# Mutating a nanobody against Imm1

A tryptophan in a surface loop is the most distinctive residue of this site on Imm1, the immunity protein of a predicted polymorphic toxin system from Micromonospora pisi. The binder facing it was a nanobody (VHH).

Target sequence, possibly a single domain of the protein: MSYVMTNPNMTDIPLADPEHGLTEFDEHIHLFMPFGGQGQSLWFSPEPGAEPELRVDIDIAADRAALNWLADDTYAVELPPGPPIRVQWATDAPVVDVPGETARVSVDTARRAVRAYLSTGGRPGGLEWVAEEPDVGLD

Starting nanobody: QVQLQESGGGLVEAGGSLRLSCLGSGLISSFEVVGWFRQAPGKEREFVASIYMDDGTTNYADSVKGRFTISRDNAKNTVYLQMSSLKPEDTAVYYCAGFSLRGLPVWGQGTQVTVSS

Predicted complex (target, then binder):
Amino acid sequence: MSYVMTNPNMTDIPLADPEHGLTEFDEHIHLFMPFGGQGQSLWFSPEPGAEPELRVDIDIAADRAALNWLADDTYAVELPPGPPIRVQWATDAPVVDVPGETARVSVDTARRAVRAYLSTGGRPGGLEWVAEEPDVGLD
Amino acid sequence: QVQLQESGGGLVEAGGSLRLSCLGSGLISSFEVVGWFRQAPGKEREFVASIYMDDGTTNYADSVKGRFTISRDNAKNTVYLQMSSLKPEDTAVYYCAGFSLRGLPVWGQGTQVTVSS
């Protein structure tokens, strides 16, 4: 059984173990962002073709990420809400804003959470997870 | 989940034109961004053009600016790529893709464009 990291092109990258997974994670957030360290979205699943379990939207310049546990649509919380973070899904494509209300962890915390997921197969422990409340303004 | 289907590809002589269509199985406007990408044999997939479904803002790769136009027709649930002044280096499989803040990106199956000299 082999965990998989999926990128926005829907390329599945098999992960041999948690350390390989962290290496691939680190490379994709730093080197495979053709936009010079801008944000990216990555998905983690328990095997090729399976439903993703963890989504990471990460913006290195902002030192912020949204960690989404997909089974119950909860987000990890470490930091107070801030400005939206920005992600891109392809070279020269426009950025997309991820709400600051969901981007509540540092890059280092996101990395540790990815390691925890790849080690246990469950929602990363040691973090508070909350549901995003709908904006009560005009819908 | 909305699925995407490309059409309009084919064989065309250099200097010619083609219009590609990207039809959604549900509301294509539910995506934040819809884009066109292309992949030539032995190359990585590259960005061509995108349109923000909210306000219609468009973006283009430098290699196609002035020659390609992305547009949408919400009544027909379709995003288009009008390609003009085609060159042999535009030969590729063209994909449309939809991106949102929830779920995985959605990619179509692709349509072949071949530009002959």

All structures and binding changes described here were computed, and none was measured in the lab. Numbering runs sequentially along each chain and follows no antibody scheme. Each design was made from the best one up to that point, called the working design.

## Design 1: R102Y

R102, in the binder's CDR3, only grazed target R55. After its mutation to tyrosine, predicted binding deteriorated. The variant could not be placed reliably on the target, so its contacts offered no explanation, though the lost positive charge may have mattered. The starting nanobody remained the working design.

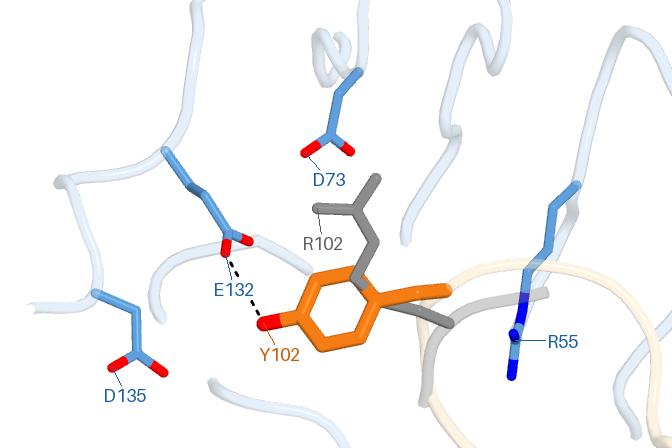
R102Y is shown with target R55, D73, E132 and D135, with the old side chain gray, the new one orange and target residues blue. Here and below, any dashes link polar atoms that lie close in one sampled model; a bond that most other predictions lack is treated as absent in the text.

## Design 2: F99D

CDR3 residue F99, which rested against the target's loop tryptophan W89, became aspartate. With F99D included, the binder was predicted to outbind the working design.

D99 still touched W89 and added a salt bridge to target R55. Elsewhere, binder V33 and Y52 reached target V96 and binder F37 reached target A93, while contacts with target P8 were lost. Pairing a carboxylate with the arginine probably outweighed the loss of the aromatic ring. F99D was carried forward.

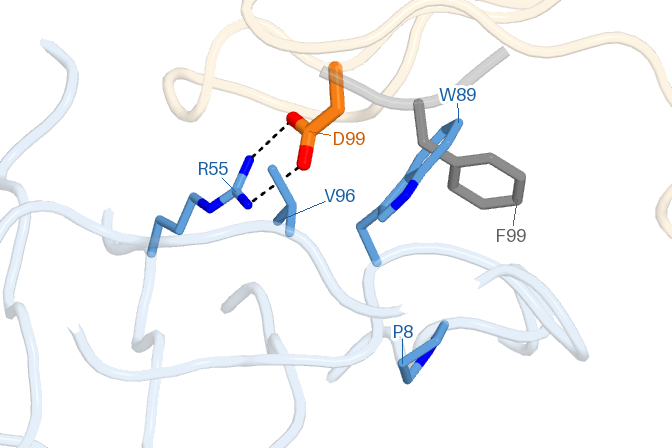
F99D is shown with target P8, R55, W89 and V96.

## Design 3: L27R

L27, in CDR1, had no lasting contact with the target. Mutating it to arginine left the binder's modelled hold about as it was. R27 found no partner either, although binder W107 picked up target M10. The position seemed to lie outside the interface, and the mutation was not kept.

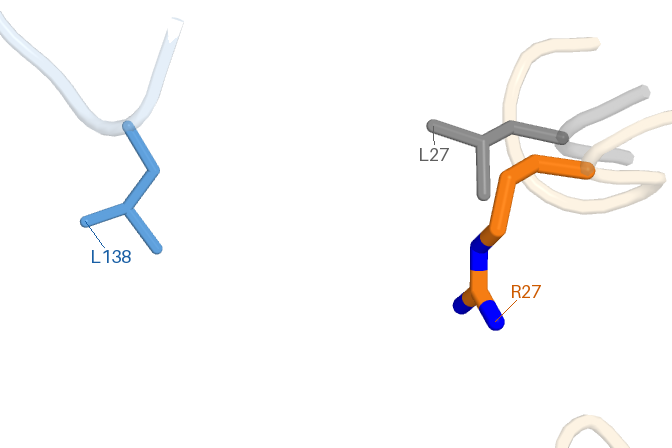
L27R is shown with target L138.

## Design 4: D99N and P105K

In CDR3, D99 paired with target R55 and touched W89, while P105 nestled against target M10, W43 and W89. When D99N and P105K were made together, predicted recognition deteriorated sharply.

No dependable bound arrangement emerged. One mutation removed a salt bridge's negative charge and the other put a charge in a hydrophobic patch, so either could have been responsible. Both were dropped.

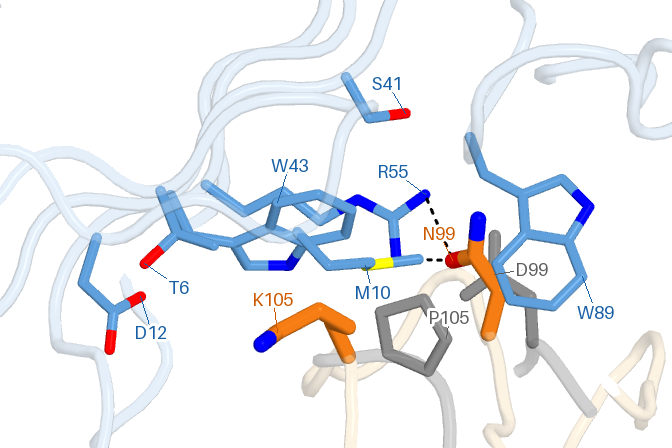
P105K and D99N are shown with target residues including M10, W43, R55 and W89.

## Design 5: L104I

CDR3 residue L104 lay against target T6, M10, W43 and P52. For L104I, computed binding was steady. Isoleucine touched the same residues, suggesting that this patch accepted an aliphatic side chain of that size wherever it branched. The working design kept leucine.

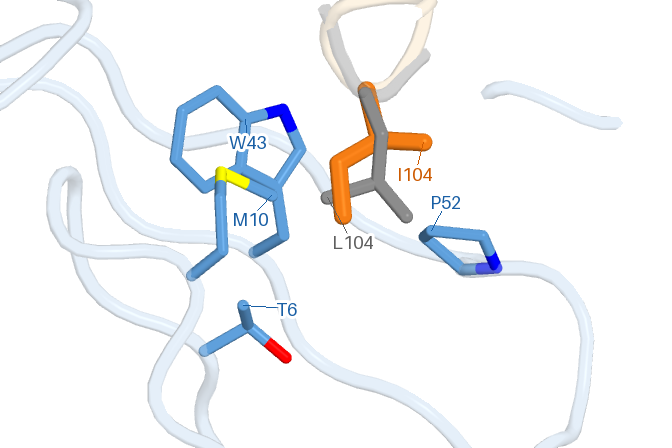
L104I is shown with target T6, M10, W43 and P52.

## Design 6: D99L

Leucine replaced binder D99, the partner of target R55 and neighbour of W89. Predicted binding after this mutation deteriorated greatly, and the binder's placement became uncertain.

Leucine cannot form a salt bridge. Neither could the original phenylalanine, but an aromatic ring may have suited the nearby tryptophan and arginine better than an aliphatic chain did. D99 stayed.

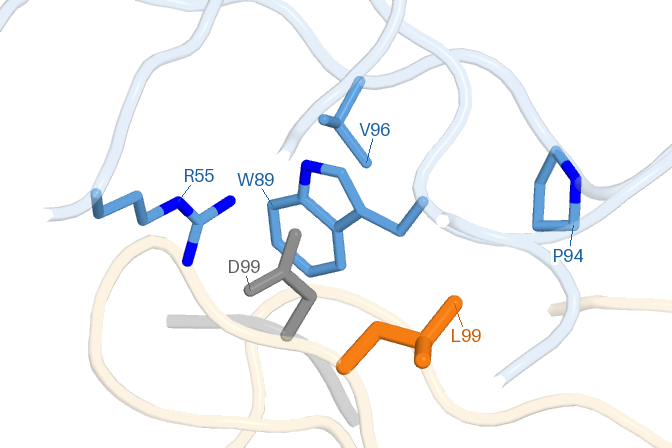
D99L is shown with target R55, W89, P94 and V96.

## Design 7: Y52R and R102E

Y52, in CDR2, hydrogen-bonded to the backbone of target V95 and leaned on V96. Binder R102 by now formed salt bridges with target D73 and E132. With Y52R and R102E included, the binder was expected to fall far short of the working design.

The complex was too uncertain to read. Glutamate was probably repelled by the acidic residues, but losing the tyrosine could also have been costly. Neither mutation was kept.

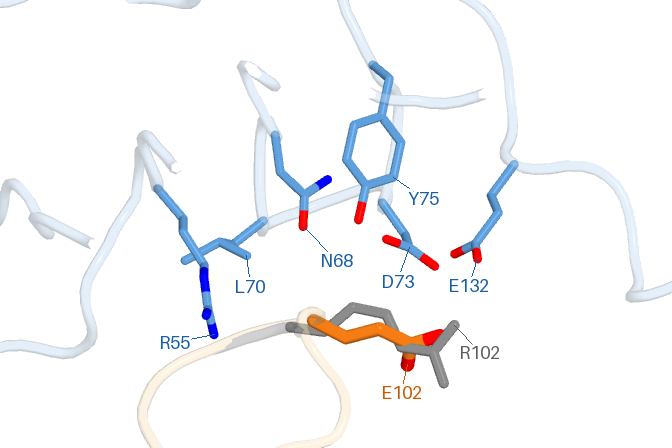
R102E is shown with target residues including R55, D73, Y75 and E132.

## Design 8: G35T and R102K

G35, in CDR1, made no consistent target contact, while binder R102 paired with target D73 and E132. Together, G35T and R102K left the predicted hold much tighter.

T35 now pressed against target W89. K102 retained the salt bridges, hydrogen-bonded to target Y75 and made backbone hydrogen bonds with target W43 and R55. Binder V33 and Y52 lost touch with target V96, as did binder L104 with target M10.

Threonine may have filled a gap beside the tryptophan, and lysine may have fitted the acidic patch more neatly than the broader arginine. Neither was tested alone, so the credit belonged to the pair, and both entered the working design.

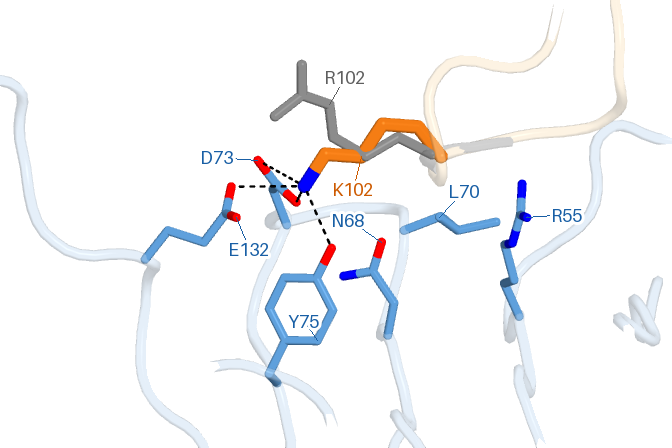
R102K is shown with target residues including R55, D73, Y75 and E132.

## Design 9: T35K and P105W

Binder T35 and P105 both touched target W89, and the proline also met target M10 and W43. Once T35K and P105W were made, modelled recognition deteriorated severely.

No trustworthy pose was found. Both replacements were much larger, so crowding around W89 was plausible, as was a penalty for burying lysine's charge. The pair was discarded.

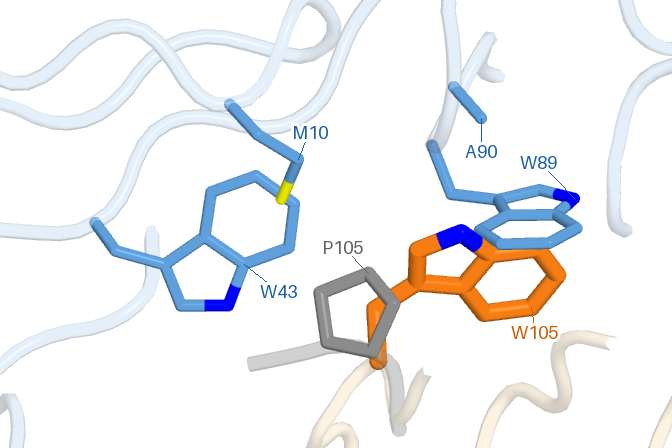
P105W, laid onto the earlier design's pose, is shown with target M10, W43, W89 and A90.

## Design 10: A97M and L104H

In CDR3, A97 contacted target W89, and L104 contacted target T6, W43 and P52. For A97M with L104H, predicted binding was far lower.

The new contacts could not be established. Methionine may have overfilled the space beside W89, or the more polar histidine may have suited leucine's patch poorly. The working design was unchanged.

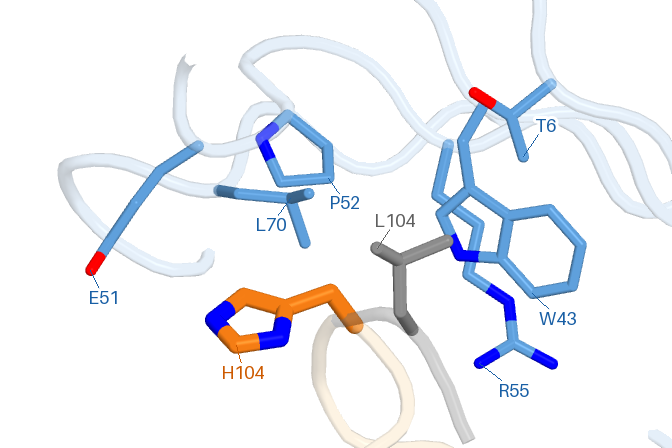
L104H is shown with target residues including T6, W43 and P52.

## Design 11: D99N

Binder D99, which bridged to target R55 and touched W89, became asparagine with no accompanying mutation. Computed binding deteriorated steeply, and no reliable complex was obtained.

Asparagine has nearly the shape of aspartate but no charge, making this the clearest sign that the salt bridge mattered. It also showed that D99N alone could account for the loss in design 4, leaving the effect of P105K unknown. Aspartate was retained.

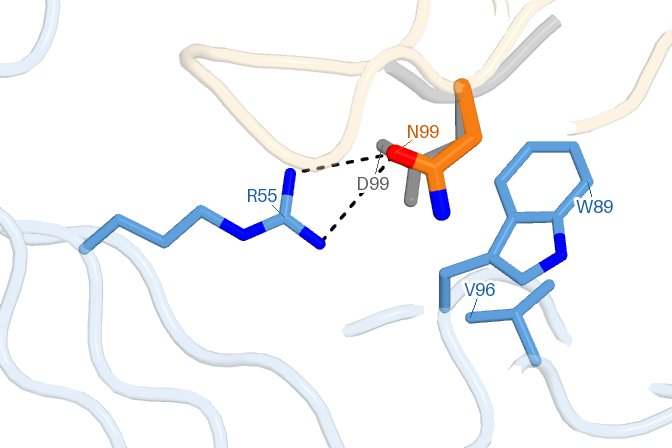
D99N is shown with target R55, W89 and V96.

## Design 12: T35Y

CDR1 residue T35, lying against target W89, became tyrosine. Carrying T35Y, the binder was predicted to underperform the working design by a wide margin.

Its position on the target was unresolved. Since glycine and threonine had both been accommodated, the likeliest reading was that the space was too small for an aromatic ring. T35 stayed.

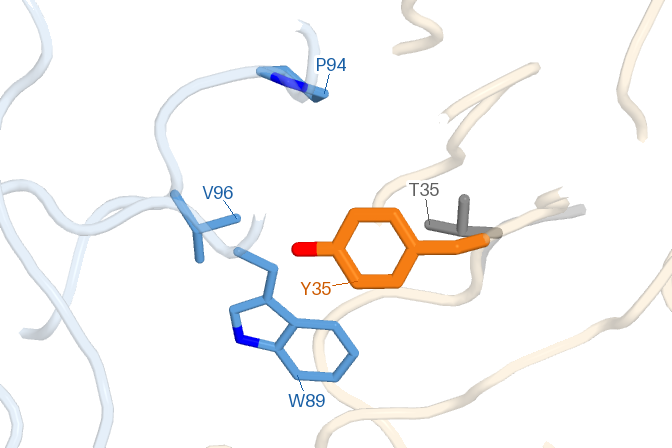
T35Y is shown with target W89, P94 and V96.

## Design 13: S50G

S50, in CDR2, only brushed target P94 in the working design. Mutation to glycine left the computed hold tighter.

G50 itself remained marginal to P94, but binder V33, F47 and Y52 gained contacts with target V96, D92 and P94, respectively, while binder E32 drew back from V96. Removing the side chain may have let its neighbours settle closer to the target. S50G was carried forward.

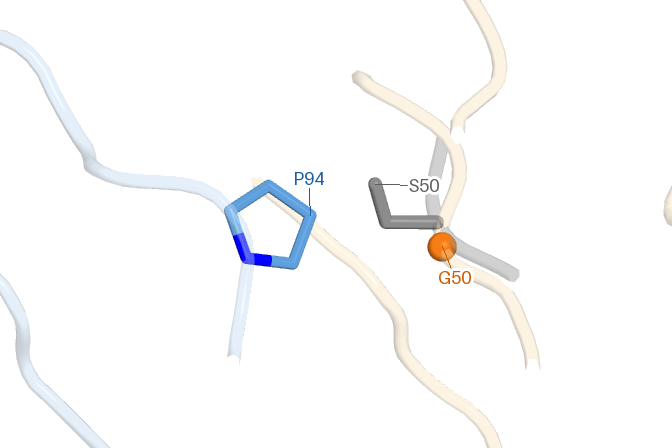
S50G is shown with target P94.

## Design 14: E32N and N59L

E32, in CDR1, skimmed target V96, and N59, in CDR2, rested on target P94. With E32N and N59L made, predicted recognition continued essentially unaltered.

N32 met V96 more fully, L59 stayed on P94, and binder V33 also reached P94. These additions brought no evident benefit, and neither mutation was adopted.

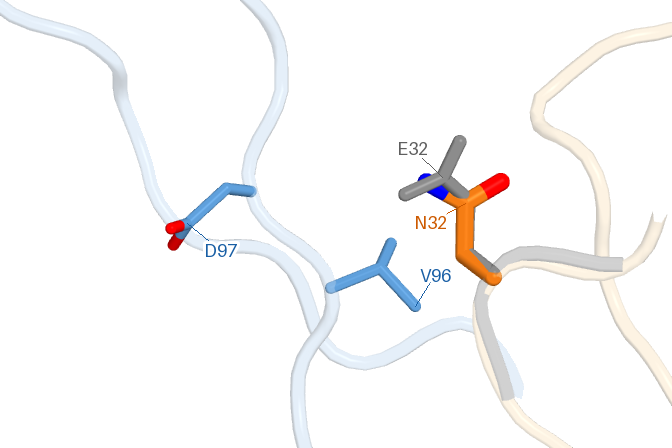
E32N is shown with target V96 and D97.

## Design 15: G50D

Binder G50 made only glancing contact with target P94. For G50D, modelled binding was lower.

D50 scarcely reached P94 and formed no salt bridge. Binder Y52 shifted from target P94 to V96, and binder L101 lost V96. Meanwhile, binder F47 gained target A93, and K102 a backbone hydrogen bond with target W43. With glycine ahead of both serine and aspartate, this position appeared to favor minimal bulk, and an unpaired charge may have added to the cost. G50 stayed.

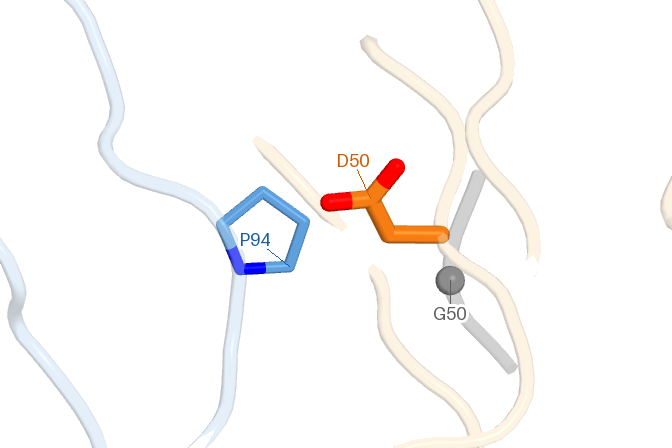
G50D is shown with target P94.

## Design 16: N59L

Binder N59, which sat against target P94, was now mutated to leucine alone. Predicted binding remained comparable. L59 kept that contact, while binder E32 and V33 gained target V96 and P94, respectively. The position seemed indifferent to polarity at this size, and asparagine was retained.

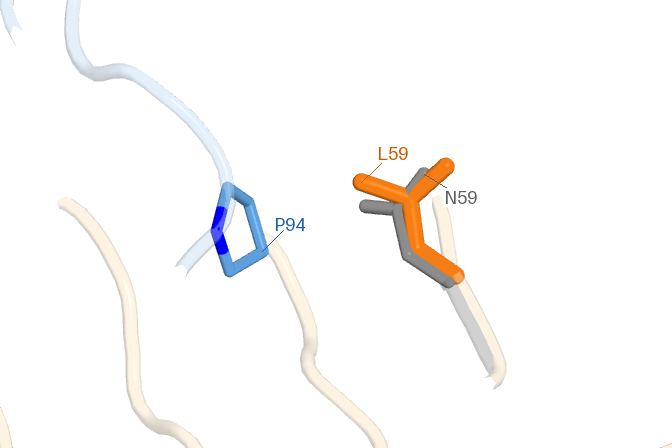
N59L is shown with target P94.

## Design 17: E32N

Binder E32, at the fringe of target V96, became asparagine on its own. With E32N included, the binder was expected to track the working design closely. N32 only grazed target V96 and D97, consistent with a rim position where the negative charge mattered little. The mutation was not kept.

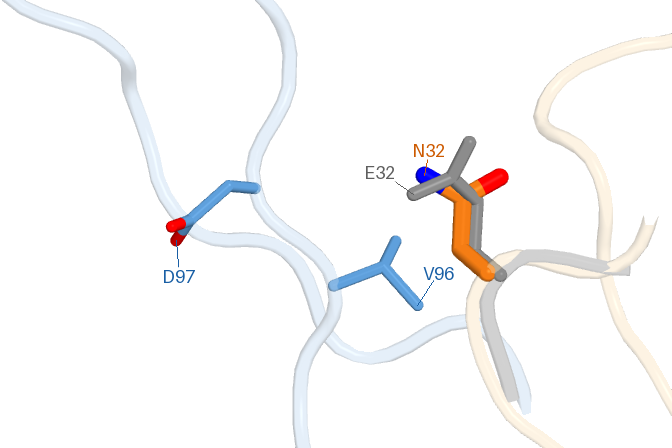
E32N is shown with target V96 and D97.

## What Imm1 wants from a binder

The best design overall was design 13, carrying G35T, S50G, F99D and R102K. It was predicted to bind far better than the starting nanobody, with a confidently modelled interface.

Final sequence: QVQLQESGGGLVEAGGSLRLSCLGSGLISSFEVVTWFRQAPGKEREFVAGIYMDDGTTNYADSVKGRFTISRDNAKNTVYLQMSSLKPEDTAVYYCAGDSLKGLPVWGQGTQVTVSS

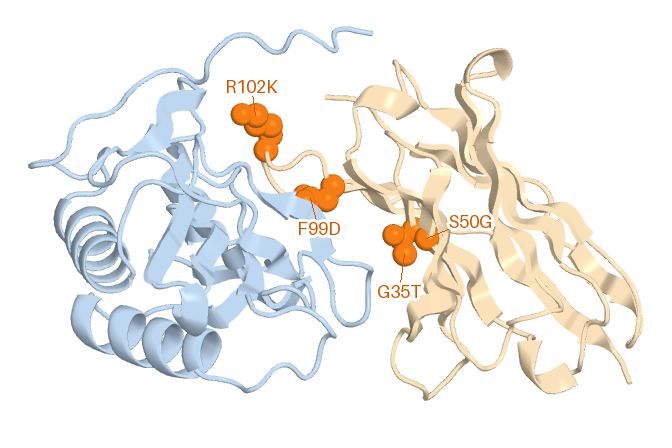
The whole final complex is shown with the target pale blue, the binder pale orange and the side chains that differ from the start as orange spheres.

The predictions favored matched charges in CDR3: aspartate at binder position 99 for target R55, and a positive residue at 102 for target D73 and E132. Around target W89 they favored a close fit from the binder's compact T35, A97 and P105, alongside V33 and F37. Leucine or isoleucine at binder position 104 suited the patch formed by target T6, W43 and P52.

Near target P94 they favored glycine at binder position 50, with neighbouring Y52 hydrogen-bonding to the backbone of target V95, although that tyrosine was never tested alone. Binder positions 27, 32 and 59 tolerated the mutations tried.

In the binder, the predictions argued against neutralizing D99, placing tyrosine at 35 or 102, and putting aspartate at 50. Paired mutations suggested, less certainly, avoiding a negative charge at 102, a polar residue at 104, and large or charged side chains around target W89.